Sequence variants of a minibinder against a Campylobacterales rhodanese domain-containing protein

The binder covered a surface of the target, a rhodanese domain-containing protein from Campylobacterales, made up of the N-terminal segment, a loop rich in aromatic residues and glycine, and neighboring helices bearing both nonpolar and charged side chains.

Target sequence: MLDLGALKSLSTEEFEQKQAEGFAVIDVRRNDEWEQYGIIEGSHKITFFDESGGYDIDKFLAAFSKIVTSKEQPFILVCAHARRTKSIGEFMSLKLNYENIYELEGGINWGWIDKGYQTINP

Starting sequence of the 70-residue minibinder: DEEERRMWANSAFLAFLVERFIHRGRYERRGVETLIRLARAFLAQHGEEMRRARRILRTLEEIQAEVDRQ

The two are predicted to dock like this:
Amino acid sequence: MLDLGALKSLSTEEFEQKQAEGFAVIDVRRNDEWEQYGIIEGSHKITFFDESGGYDIDKFLAAFSKIVTSKEQPFILVCAHARRTKSIGEFMSLKLNYENIYELEGGINWGWIDKGYQTINP
Amino acid sequence: DEEERRMWANSAFLAFLVERFIHRGRYERRGVETLIRLARAFLAQHGEEMRRARRILRTLEEIQAEVDRQ
Repeated sequence: MLDLGALKSLSTEEFEQKQAEGFAVIDVRRNDEWEQYGIIEGSHKITFFDESGGYDIDKFLAAFSKIVTSKEQPFILVCAHARRTKSIGEFMSLKLNYENIYELEGGINWGWIDKGYQTINP
Repeated sequence: DEEERRMWANSAFLAFLVERFIHRGRYERRGVETLIRLARAFLAQHGEEMRRARRILRTLEEIQAEVDRQ
């Protein structure tokens, strides 16, 4: 069984509670996804994967570190269906030693929009 | 060197994905194909001289050959 590290999956209700507690929300989707579906209000938009599956860890971390400034600071990763956030969150926990990493179960599409919650235009 | 550190960090993420795939112990064709595509895109972006990425791609091609024999 693979070690999942510190990444924890939040239900929609748990997500709302953690965001209200001040946890930073990092939306790792692409610009076209933000334009098409909107974002959860208060989210920080920091793309991880481009359309071709490319990525640049240093570019991501440069933007990310302006929001999350220590390994102990909690944050919540959001993508469309919680597939990208599992890979990203597990890497950040196991290889970059972030201690308090969360994701939204089902991502924004299944865990937010499909449940009738509102998004805003980015 | 900052550029060398950046290239190392990016190859580490690819290596991490492959490591986790291998630990599953079951090699699904779609998973192998996805990782090969990511490795090739990485090499196209950062050049063929990236030793770690070349090693990863070679390993994935060996796994693909095993899957194709099933």

All structures were modeled, and every binding outcome was predicted from those models rather than measured. Mutations were made only in the binder, and each variant was built on and compared with the current lead, initially the starting design.

Variant 1. R20H in helix 1, with L38N and F42W in helix 2, was predicted to be damaging and was not kept. Neither this variant nor the starting design could be placed reliably on the target, so contacts offered no explanation.

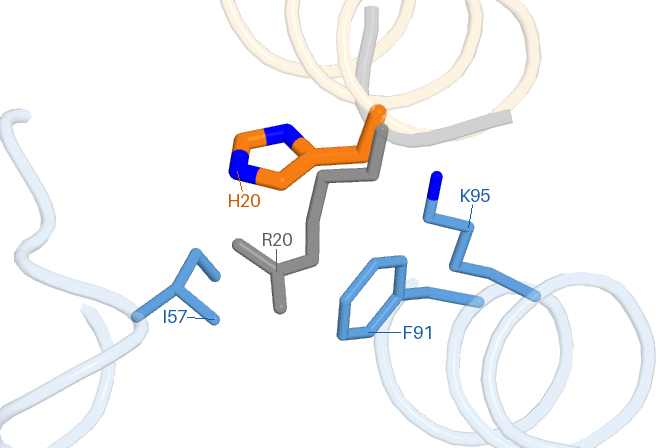
R20H near target I57, F91 and K95, with the old binder overlaid on the new pose, the old side chain gray, the new one orange and target residues blue. Each close-up shows one of several predicted models, with close polar atoms joined by dashes; only those that persist from model to model count as bonds in the text.

Variant 2. R24S, in helix 1, left predicted binding essentially unchanged. The binder's position remained uncertain with either residue, and the starting design stayed the current lead.

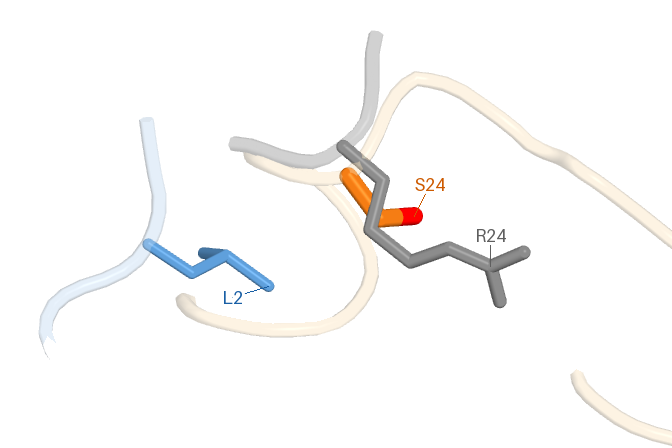
R24S beside target L2.

Variant 3. With T34F, in helix 2, predicted affinity rose sharply. The binder now took up a well-defined position, with its F34 resting against target F49. Replacing a small, polar, β-branched residue with an aromatic ring probably supplied a hydrophobic anchor and may also have favored the helix. This variant became the current lead.

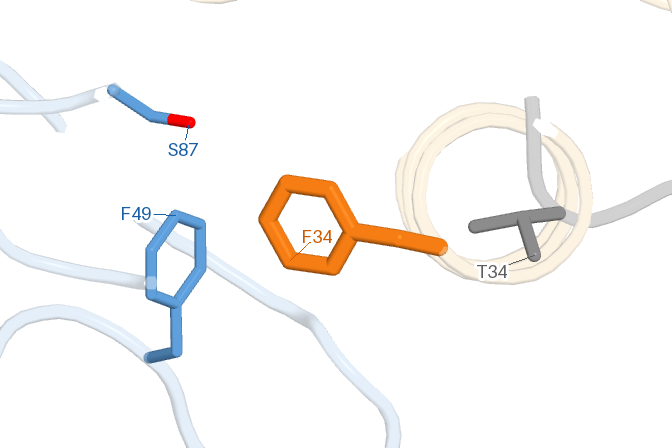
T34F with target F49 and S87.

Variant 4. H23A, in helix 1, was predicted to be tolerated, with no clear gain. Histidine had lain against target L2, whereas alanine only grazed it, suggesting that the ring contributed little. The current lead was retained.

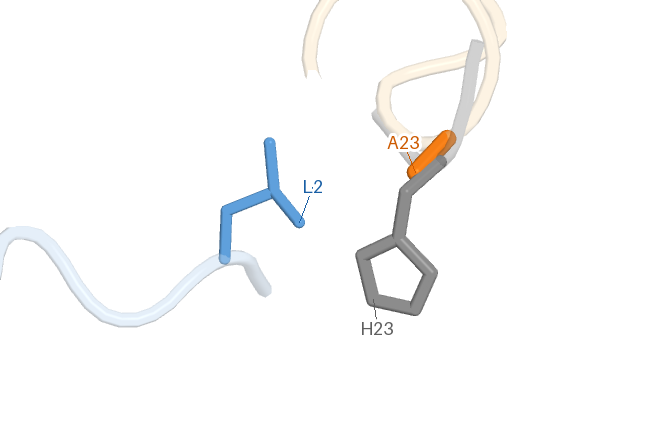
H23A beside target L2.

Variant 5. D1S together with H23A came out ahead in the prediction, and both were carried forward. Binder position 1, in the N-terminal loop, made no lasting target contact before or after. Binder A23 kept the packing against target L2, while binder A41 lost its packing against target G53. Since H23A alone had been neutral, the gain appeared to require D1S, although the contacts did not show why.

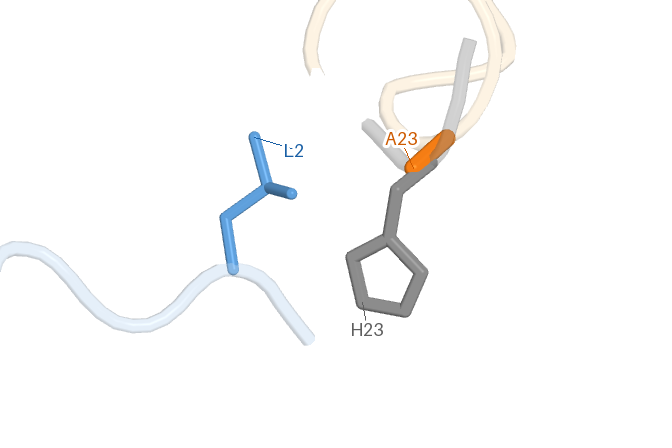
The H23A site and target L2.

Variant 6. F13Y, in helix 1, was predicted to be severely damaging and was discarded. Binder F13 had nestled among target F48, F49, Y55, I57 and F91, but the tyrosine variant had no reliable placement. The added hydroxyl was probably costly to bury in this largely nonpolar pocket.

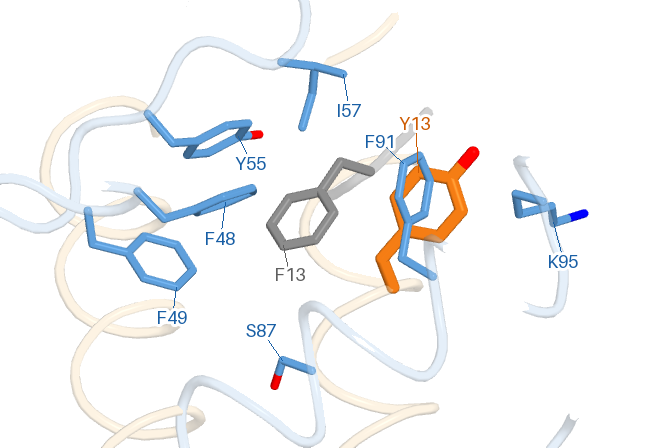
F13Y overlaid on the earlier pose, with target F48, F49, Y55, I57 and F91.

Variant 7. W8R, S11M and R24S, all in helix 1, improved predicted binding and entered the current lead. Binder positions 8 and 11 had no persistent target contact in either form, and S24 only brushed target L2, against which R24 had packed. These contacts did not account for the gain, which could not be assigned to any one mutation.

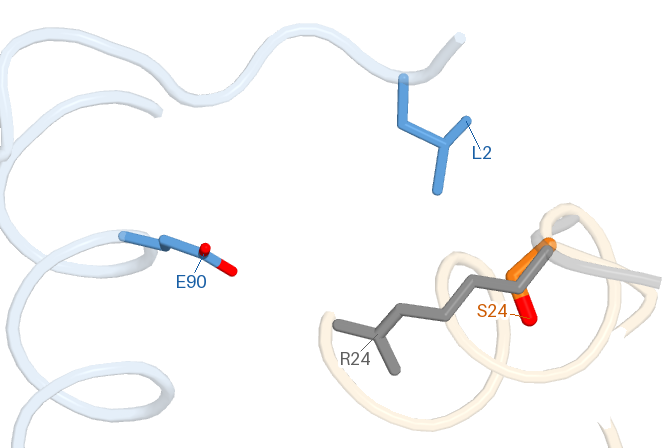
R24S with target L2 and E90.

Variant 8. With F13I, predicted affinity fell steeply, and F13 was retained. Its contacts with target F48, F49, Y55, I57 and F91 gave way to an uncertain binding mode. Isoleucine is nonpolar but smaller and β-branched, so hydrophobicity alone appeared insufficient for this pocket.

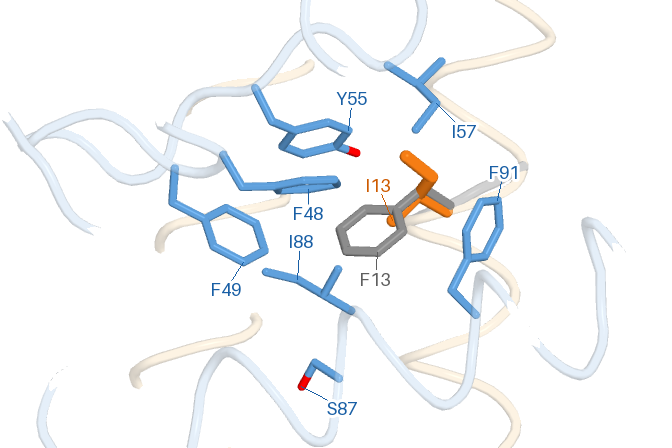
F13I among target F48, F49, Y55, I57 and F91.

Variant 9. R20S in helix 1 and G31N in helix 2 came out far behind in the prediction, and neither was kept. Binder R20 had formed a hydrogen bond to the backbone of target D3 and a salt bridge with target E90, whereas binder G31 had no consistent contact. The variant lacked a dependable pose. Loss of the arginine was the likelier cause, though this pair could not establish it.

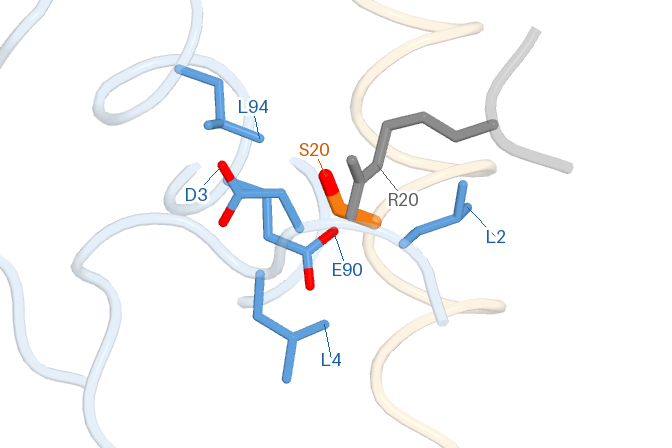
R20S overlaid on the earlier pose, with target L2, D3 and E90.

Variant 10. R20S alone greatly reduced predicted binding and was rejected. The binder again had no settled position, so G31N was not needed for that effect. Serine is uncharged and was presumably too short to link the target's D3 backbone and E90 carboxylate as arginine had.

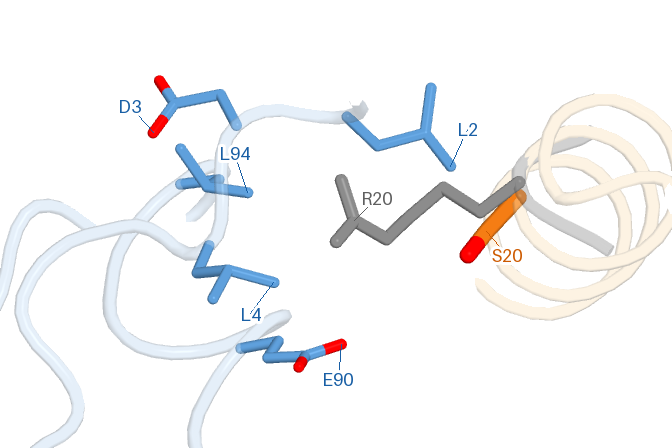
R20S on the earlier pose, near target L2, D3, L4, E90 and L94.

Variant 11. F13W was predicted to be strongly damaging and was not adopted. Tryptophan kept all five target neighbors of phenylalanine and also reached target S87 and I88. Elsewhere, binder L38 gained a backbone hydrogen bond to target Y55 and binder N10 lost one, while packing was lost between binder R30 and target R83 and between binder L38 and target G53. The larger ring may have fitted only by shifting the surrounding interface.

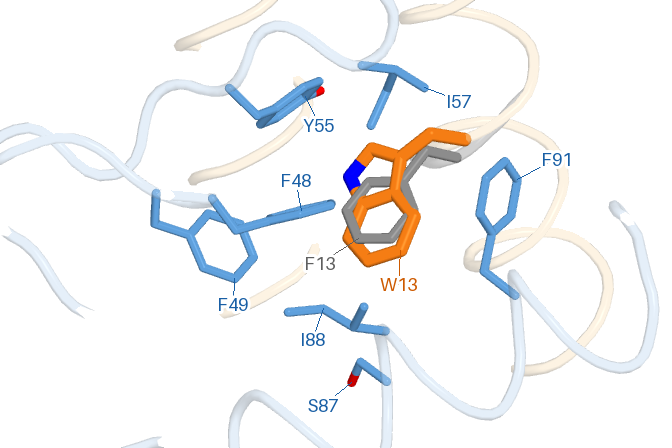
F13W among target F48, F49, Y55, I57, S87, I88 and F91.

Variant 12. A41L, in helix 2, caused a large fall in predicted affinity and was dropped. Alanine had lightly touched target S52, G53 and G54, and with leucine the binder could not be positioned with confidence. There was probably too little room for a bulky side chain so close to this loop's backbone.

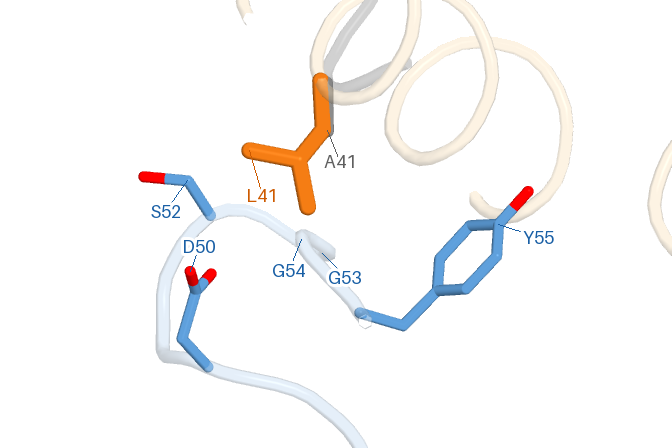
A41L overlaid on the earlier pose, with target S52, G53 and G54.

Variant 13. R20A and A23E in helix 1, with Q45R in helix 2, finished far behind the current lead in the prediction. No reliable pose remained. Binder R20 had bonded to target D3 and E90, whereas binder A23 had only skimmed target L2, and binder Q45 target Y55 and D56. Removal of the arginine could have sufficed, as in variant 10, but the effects were not separated.

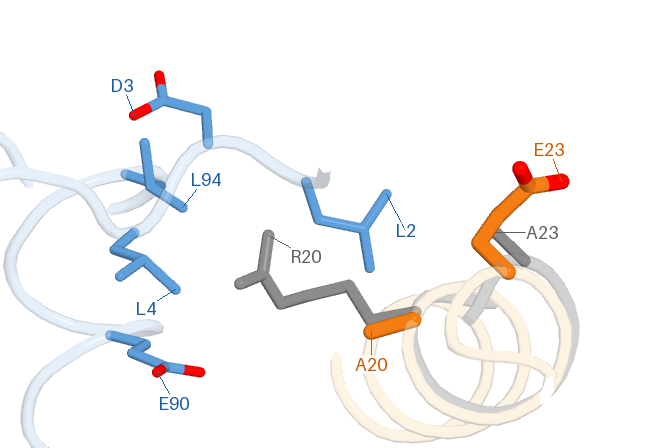
R20A and A23E on the earlier pose, with target L2, D3 and E90.

Variant 14. F13Y, R20L and L38I together reduced predicted binding severely and were set aside. The binding mode became unresolved. The first two mutations altered the aromatic pocket contact and the link to target D3 and E90, and the third replaced a helix 2 leucine that had rested on target F49, G53 and Y55. F13Y had been very damaging by itself, so the effect of L38I remained unknown.

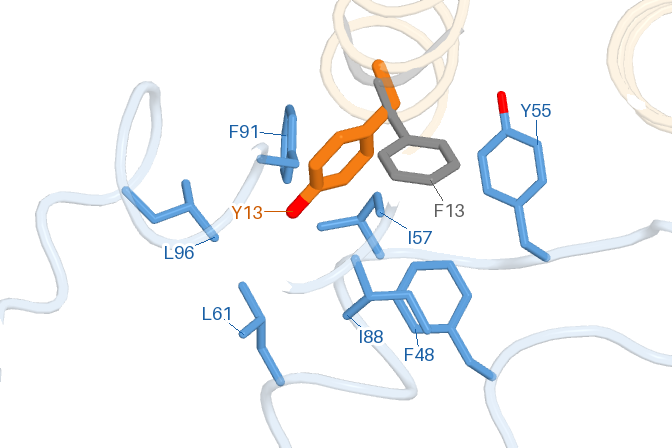
F13Y on the earlier pose, near target F48, Y55, I57 and F91.

Variant 15. R30Q, in helix 2, was predicted to be advantageous and joined the current lead. Binder R30 had pressed against target R83, bringing two positive charges together, while glutamine made only glancing contact. Relief of this repulsion probably outweighed the lost packing.

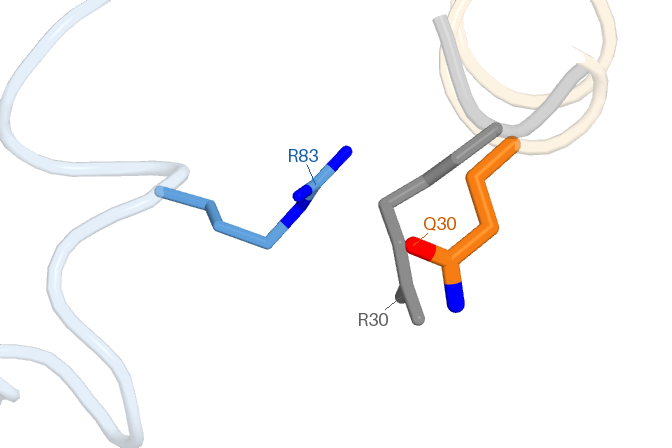
R30Q beside target R83.

Variant 16. With F13L, predicted affinity fell sharply, and the current lead stood. Leucine still contacted target F48, F49, Y55, I57 and F91, so the identity of its partners did not explain the loss. A flat aromatic ring may have filled the pocket more snugly than the smaller aliphatic group.

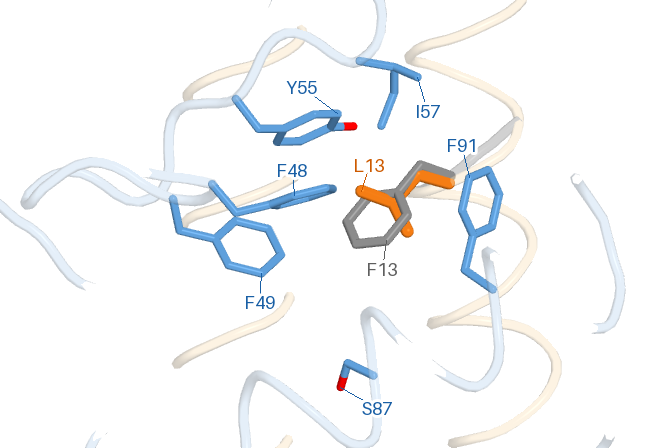
F13L among target F48, F49, Y55, I57 and F91.

Variant 17. F16A in helix 1 and R37Q in helix 2 were predicted to be highly damaging together and were not kept. Binder F16 had lain across target E90, F91, L94 and K95, whereas binder R37 had scarcely reached target S52. The variant had no well-defined placement. Loss of the broad ring contact was the more plausible cause, but neither mutation was tested alone.

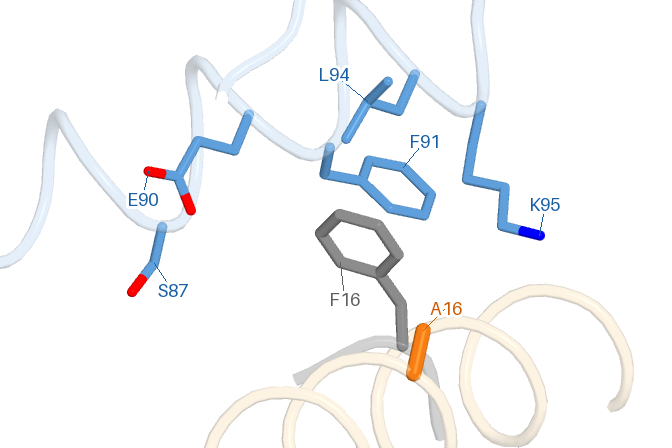
F16A overlaid on the earlier pose, with target E90, F91, L94 and K95.

The best design overall was variant 15, which carried D1S, W8R, S11M, H23A, R24S, R30Q and T34F. It came out far ahead of the starting design in the prediction, with a confidently modeled interface.

Final sequence: SEEERRMRANMAFLAFLVERFIASGRYERQGVEFLIRLARAFLAQHGEEMRRARRILRTLEEIQAEVDRQ

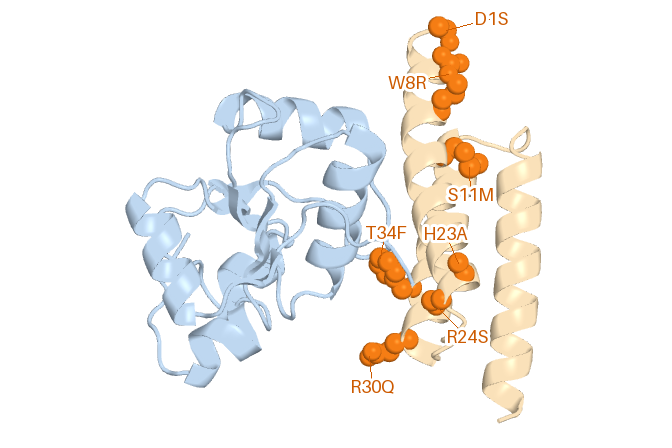
The whole final complex, with the target pale blue, the binder pale orange and side chains that differ from the start as orange spheres.

Against this target, the predictions favored a closely fitted hydrophobic center with polar links around it. At binder position 13, phenylalanine suited the pocket of target F48, F49, Y55, I57 and F91 far better than tyrosine, tryptophan, isoleucine or leucine. Single mutations also supported phenylalanine at position 34, against target F49, and arginine at position 20, bridging the target's D3 backbone and E90. Large nonpolar residues at binder positions 16 and 38 were supported less directly, by contacts and combined mutations. The remaining binder contacts were modeled but never varied: R6 formed a salt bridge with target D56, N10 hydrogen-bonded to target Y55 and I57, and A9 and L17 packed against target I57 and S87, respectively. The predictions disfavored replacing binder F13 or R20, adding bulk at position 41 beside the target's glycine-rich loop, and placing a positive charge at position 30, where neutral glutamine was the better neighbor for target R83.